# Shaping a minibinder against cystatin

The target is cystatin from Merluccius polli.

Target sequence: MIWKTCFLVAALAAGTGLAVMTGGYINATITDPEVQDAMKFALVKHNEGTNDMFLRQVARVIKAEQQLVSGMNYRFTVDLGKTACRKGGVKTECPIHEDPQLAQTYRCTFVVYRHWRGTTSLTSTQCVI

Starting binder: SKEIDRLAELALRVAREAGNVPAVKVIMRFYQHAKRTGSEEARELLEKWGRVAAGLPKDEEARFAAFREKLPEMVRELAEQMAKEAQ

The predicted pose of the binder on its target:
């Protein structure tokens, strides 16, 4: 005499798997033009928002992530180092200071929202200075 | 146009619910490319797919399921057209 047990079900996990994918951040390809544009946008907005008279540049990209929304969220964890270039100045090269005491490098996390119609906004900034 | 906008919204929803990041990026990139350049070939391709979407069932679930089957072909055609225009 054989009883069939009901199998509990991989099919339920498949539905929840889609919801998890649409709700989370995954790694972004740094060479992707849209990722580069989003990171540049965050950097420009950060430099505009600080009281420093000198521009900062990205010293390192620690992490670049993307999330599906009504377009894309891009989340960047980056180290920013100070340059000798003044905001609004006319210089051809803006390297980060090699001396750490001048570079005063700090880590920021940015979130950039790109709507599929093309609007862009910086929706979060968190820096550890 | 409104038909192209409805196409973009449907296609992006189908791609997003599948977790298909590459498809979302192709659609977004192509929409911006067509808008920025004014390319007639790009606009005509969007209008073609707008007509395909307009011919689908009006029931939301049926329309979504039907377009899911067509999304890979649309994405491939959009990507190929952008590559041609980048040359």
């Amino acid at each position: 005499m054989i009883w069939k047990t009901c199998f509990l079900v991989a099919a339920l996990a498949a539905g929840t798997g889609l919801a998890v994918m649409t709700g989370g951040y995954i790694n972004a390809t740094i060479t992707d033009p849209e990722v580069q544009d989003a990171m540049k946008f965050a950097l420009v907005k950060h430099n505009e928002g600080t009281n420093d008279m000198f521009l900062r540049q990205v010293a390192r990209v620690i992490k670049a992530e993307q999330q599906l929304v009504s377009g894309m969220n891009y989340r960047f964890t980056v180290d920013l180092g100070k340059t000798a270039c003044r905001k609004g100045g006319v210089k051809t090269e803006c390297p980060i200071h090699e001396d750490p005491q001048l570079a005063q490098t700090y880590r920021c996390t940015f979130v950039v929202y790109r709507h599929w119609r093309g609007t862009t906004s910086l929706t979060s900034t968190q820096c550890v200075i | 146009s409104k038909e192209i906008d409805r196409l973009a919204e449907l296609a992006l929803r189908v791609a997003r619910e599948a977790g298909n990041v590459p498809a979302v990026k192709v659609i977004m990139r192509f929409y911006q490319h067509a808008k920025r350049t004014g390319s007639e070939e790009a606009r005509e391709l969007l209008e073609k797919w707008g007509r395909v979407a307009a011919g689908l069932p009006k029931d939301e679930e049926a329309r979504f399921a039907a377009f899911r089957e067509k999304l890979p072909e649309m994405v491939r055609e959009l990507a190929e057209q952008m590559a041609k225009e980048a040359q």

All structures and binding outcomes here come from computation, and none has been measured.

## Around the target's W116 and L68

The first mutant is Q32Y, in the binder's helix 2, where glutamine hydrogen-bonds to the backbone of target R117. Provided Q32Y is present, the binder's predicted hold loosens sharply. No reliable bound arrangement emerges, perhaps because the ring is too bulky here. The starting design remains the current lead.

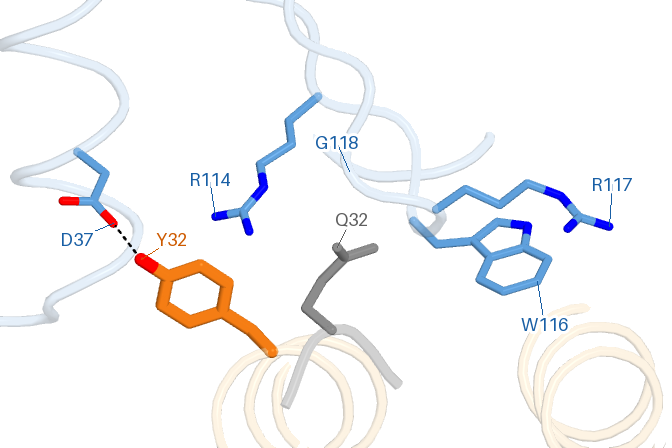
Q32Y near target R114, W116 and R117, with the old side chain gray, the new one orange and target residues blue. In every panel, a dashed line is a polar contact in that particular model; some don't hold up in repeat predictions, and the text doesn't count them.

Binder A8, in helix 1, rests against target W116. With A8V, predicted binding comes out stronger than for the current lead. Valine keeps that contact, and binder Q32 now touches target G118. Two extra methyl groups probably cover more of the tryptophan's flat, nonpolar surface. A8V is carried forward.

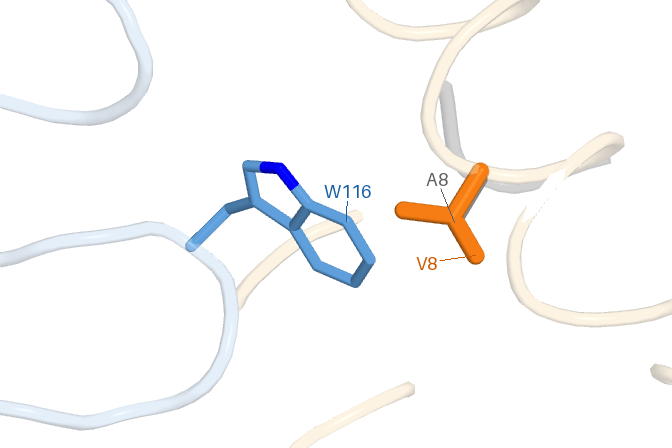
A8V beside target W116.

V24F enlarges a helix 2 residue that touches target L68. When you put it into the binder, predicted affinity rises. Phenylalanine reaches target G71 and M72 as well as L68, plausibly filling space that valine leaves empty. The binder shifts: its K35 gains a hydrogen bond to the target's R117 backbone, while its V21 leaves L68 and its Q32 leaves G118. V24F joins the current lead.

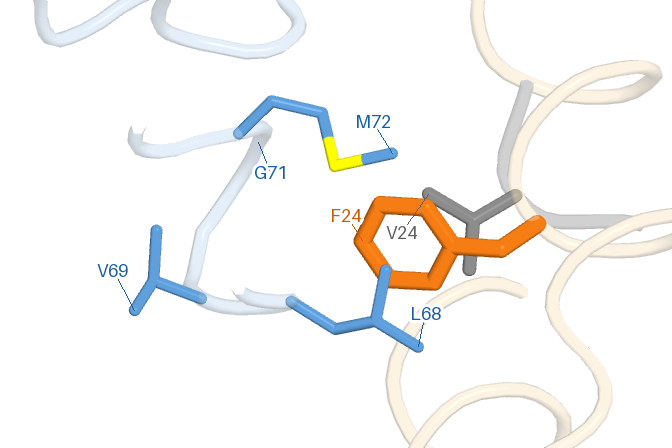
V24F with target L68, V69, G71 and M72.

Binder R16, in helix 1, lies against target L68 and V69 and hydrogen-bonds to the V69 backbone. Provided R16K is present, the modelled grip stays about the same. Lysine retains only the L68 contact, suggesting that the links to V69 add little. The current lead keeps arginine.

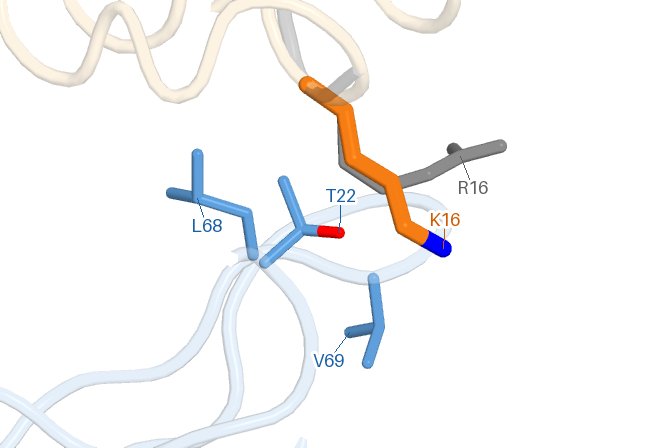
R16K near target L68 and V69, with the old binder laid onto the new pose.

L12F replaces another helix 1 residue that leans on target W116. With it, computed binding comes out far weaker than for the current lead. Phenylalanine still meets W116, but the binder moves, losing its M28 contact with target G71 and its K35 hydrogen bond. New contacts from binder V21 and Q32 apparently cannot compensate. The rigid ring may fit poorly, and it is dropped.

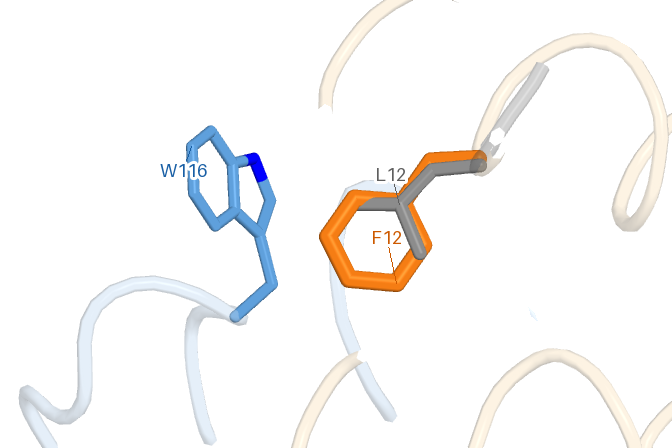
L12F beside target W116, with the old binder laid onto the new pose.

L12A shortens the same leucine against W116. When you make this substitution, predicted affinity falls steeply. Alanine only grazes target L68 and V69, and binder M28 again loses G71. Removing the branch probably leaves a gap beside the tryptophan, so leucine stays.

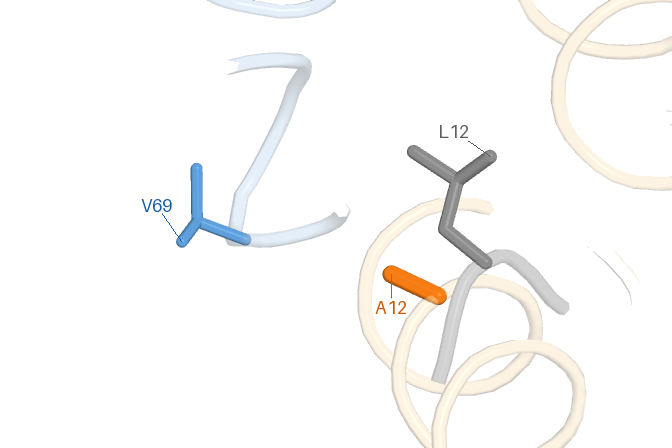
L12A near target V69, with the old binder laid onto the new pose.

## Charged side chains at the interface

Binder R29, in helix 2, forms salt bridges with target D32 and E34 and also lies against E34. Provided R29F is present, the hold is expected to loosen. The binder shifts, and the ring settles against target W3 and E34. Binder K25 switches its salt bridge from D32 to E34, while binder V21 and V26 pick up target L68 and F7. The added packing seems not to repay the lost charge pairing, and R29 is kept.

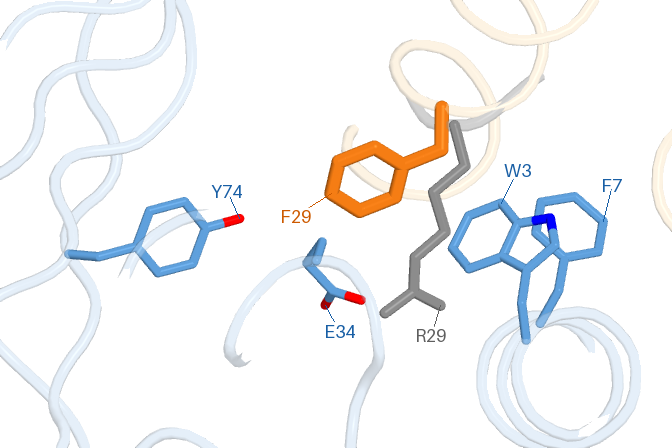
R29F among target W3, F7, E34 and Y74, with the old binder laid onto the new pose.

One helical turn away, binder K25 pairs with target D32, hydrogen-bonds to Q66 and touches M72. With K25E, predicted binding comes out much weaker than for the current lead. Glutamate puts a negative charge close to D32, and the binder moves. Attraction has likely become repulsion, so the substitution is discarded.

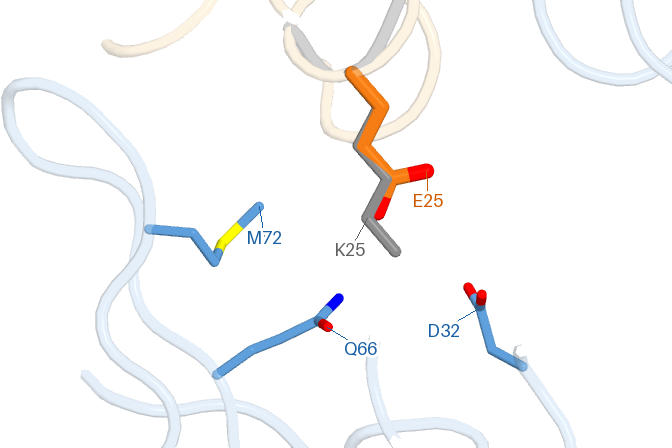
K25E near target D32, Q66 and M72, with the old binder laid onto the new pose.

Binder E9, in helix 1, sits against target W116. When you introduce E9Q, computed affinity falls. Glutamine still touches W116, and binder V21 and Q32 even regain target L68 and G118, so the contacts do not explain the loss. The missing charge may matter, since E9 pairs with target R117 in the starting design. Glutamate stays.

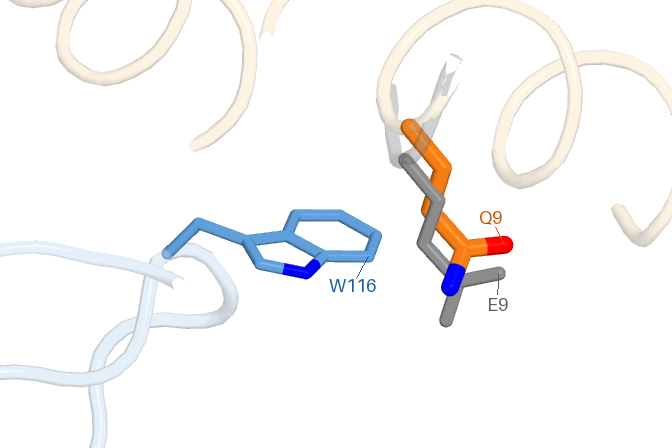
E9Q beside target W116.

## Along the target's R114 to G118 stretch

In the current lead, binder Q32 hydrogen-bonds to the backbone of target W116. Provided Q32S is present, the predicted hold tightens. Serine merely brushes target R114, and binder M28 loses its contact with target M72, so no added contact accounts for the gain. Together with Q32Y, this suggests a cramped spot where small size is worth more than a hydrogen bond. Q32S is carried forward alongside A8V and V24F.

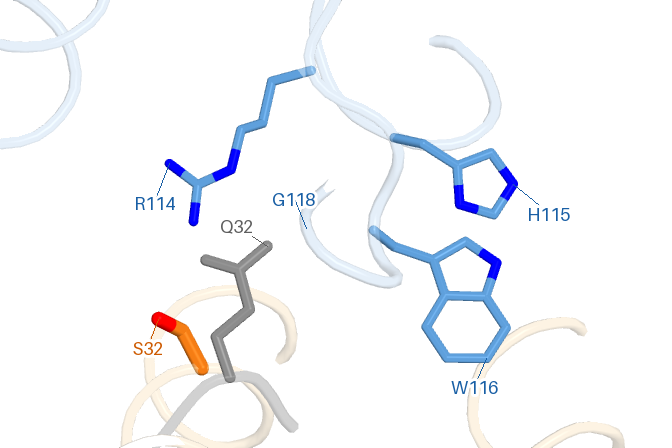
Q32S near target R114, H115, W116 and G118.

Binder M28, in helix 2, nestles against target G71 and W116. With M28E, modelled binding comes out far weaker than for the current lead. The mutant has no dependable docking position and is set aside. A carboxylate would have to shed water to enter this largely nonpolar site, which is probably too costly.

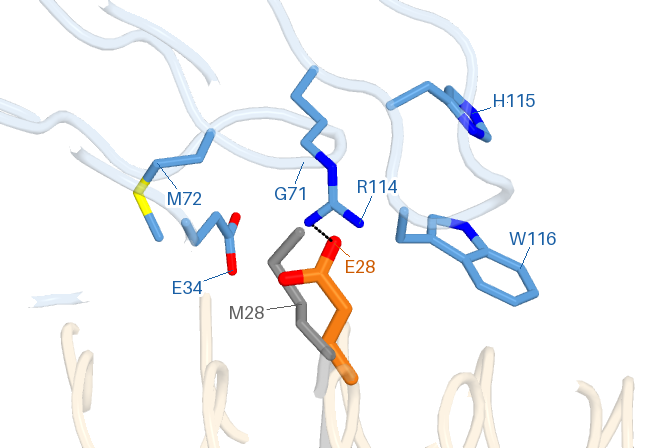
M28E with target G71, M72, R114 and W116.

M28L puts a branched hydrocarbon in place of that methionine against G71 and W116. When you make this swap, predicted affinity holds. Leucine preserves both contacts, and binder V21 touches target L68. The site appears to need a nonpolar side chain of about this size, with no special role for sulfur. The current lead retains methionine.

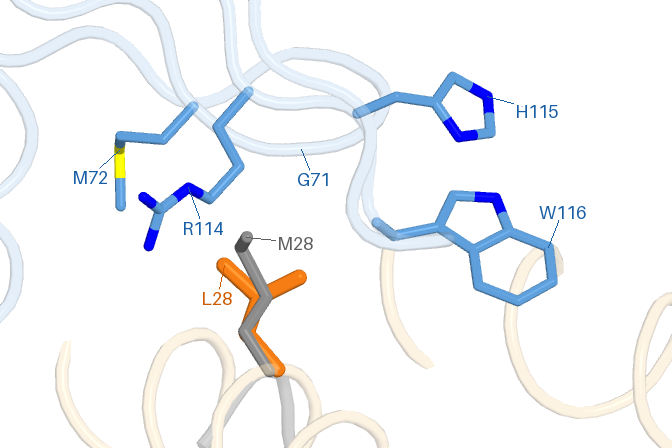
M28L with target G71, M72 and W116.

L12W returns to the binder leucine resting on target W116. Provided tryptophan is there, the predicted grip loosens greatly. No trustworthy complex forms, and the mutant is dropped. As with phenylalanine, a ring probably cannot fit the space that leucine fills.

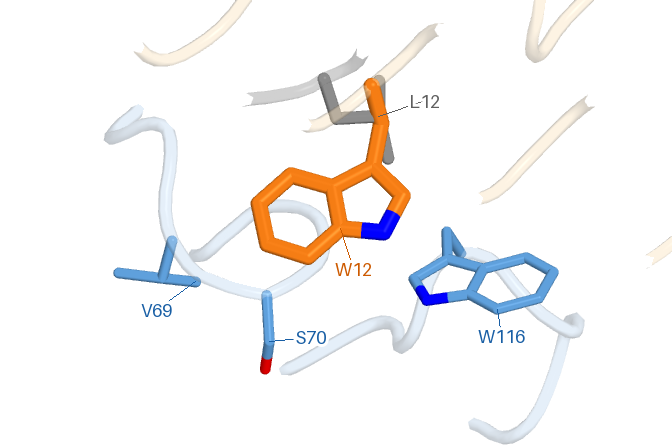
L12W near target V69, S70 and W116.

E9N shortens and neutralizes the binder glutamate lying on target W116. With it, computed binding comes out weaker than for the current lead. Asparagine keeps the packing and adds a hydrogen bond to W116. Both amides fall short despite keeping contact, which again hints that negative charge helps near target R117. E9 remains.

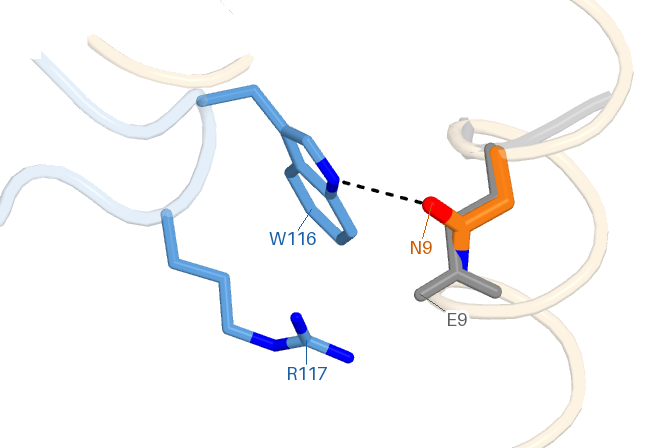
E9N beside target W116 and R117.

## Across the two binder helices

R29T replaces the binder arginine that bridges target D32 and E34. When you put it in, predicted affinity falls. Threonine makes no lasting contact with the target, and the binder shifts. Like phenylalanine, it cannot pair with the acids, the likely reason both lose to arginine. R29 stays.

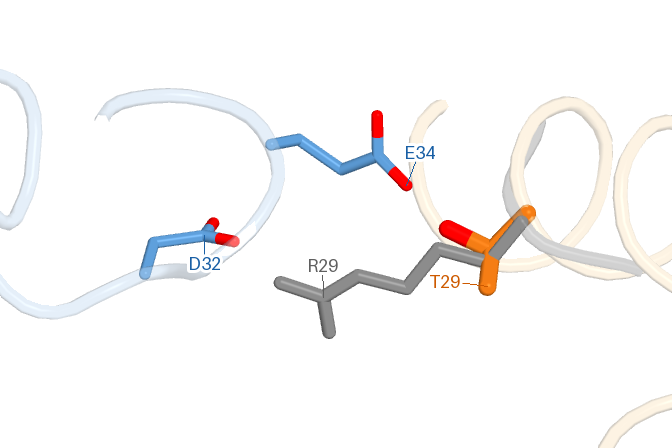
R29T near target D32 and E34.

V8E alters the binder valine that covers part of target W116. Provided V8E is present, the hold is expected to loosen markedly. The binding geometry becomes uncertain, so valine is kept. Even with target R117 nearby, this position seems to need nonpolar surface against the ring.

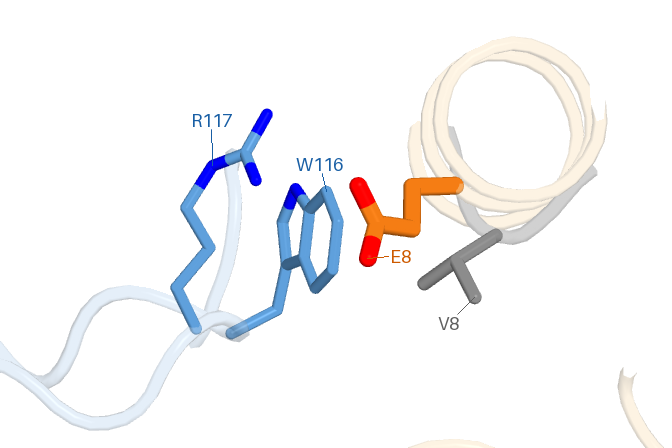
V8E near target W116 and R117, with the mutant laid onto the earlier design's pose.

L12A is now tested with S32 in place, again trimming the binder leucine on target W116. Predicted binding comes out weaker than for the current lead, though by less than before. Alanine again just skims target L68 and V69. As the binder shifts, its E9 hydrogen-bonds to target S70 and W116 and its V21 reaches M72, but its R16 loses V69 and its F24 loses M72. The rearrangement apparently cannot replace leucine's packing, so L12 stays.

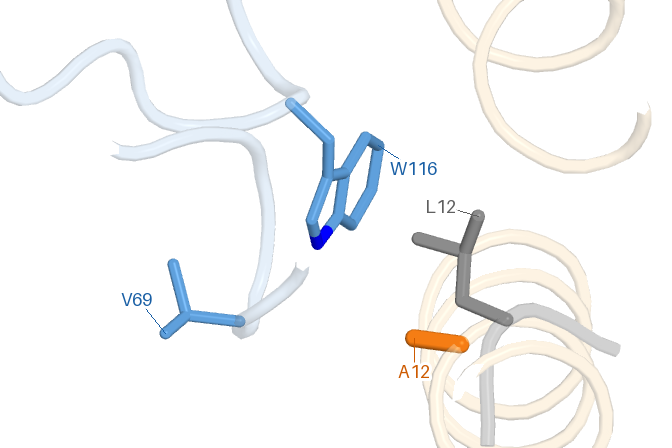
L12A near target V69 and W116.

R16K is also repeated on this lead, where binder R16 still touches target L68 and V69 and hydrogen-bonds to the V69 backbone. When you put lysine in, predicted affinity holds. Once more only the L68 contact survives, suggesting that either long, basic side chain serves. Arginine is retained.

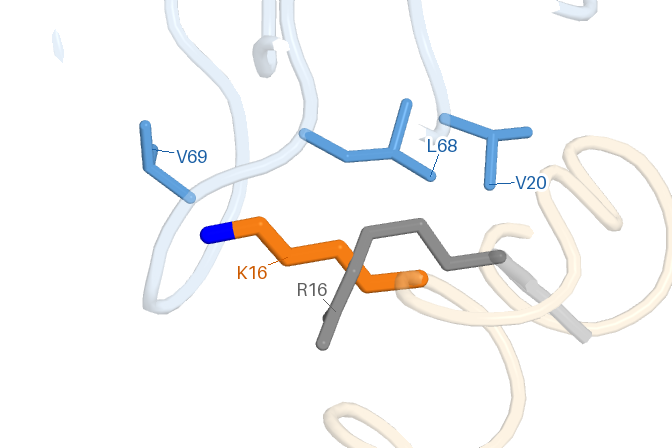
R16K near target V20, L68 and V69.

## What this target wants from a binder

The best design is A8V/V24F/Q32S. It has a confidently modelled interface and is predicted to bind far better than the starting design.

Its sequence: SKEIDRLVELALRVAREAGNVPAFKVIMRFYSHAKRTGSEEARELLEKWGRVAAGLPKDEEARFAAFREKLPEMVRELAEQMAKEAQ

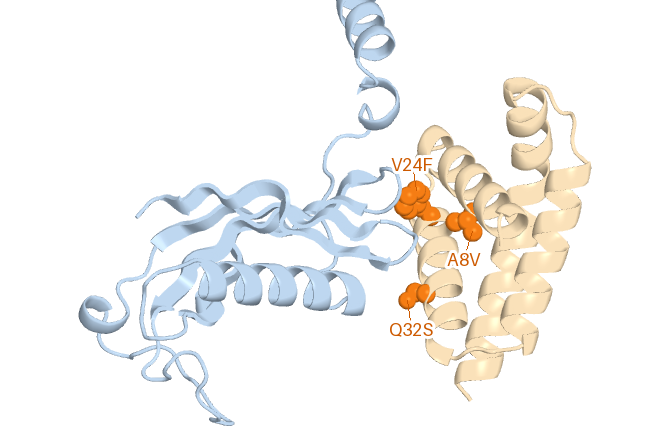
The whole final complex, with the target pale blue, the binder pale orange and side chains that differ from the start as orange spheres.

The predictions favor a close, nonpolar fit around target W116: valine at binder position 8, leucine at 12, and methionine or leucine at 28. Binder D5 and Y31 also touch W116, though neither is varied here. Phenylalanine suits binder position 24, where it spans target L68, G71 and M72.

Around this core, the predictions favor binder K25 and R29 facing the target's acidic D32 and E34, glutamate at binder position 9, arginine or lysine at 16, and a small serine at 32. They argue against acids at 8, 25 or 28, aromatic rings at 12 or 32, alanine at 12, and neutral replacements at 9 or 29.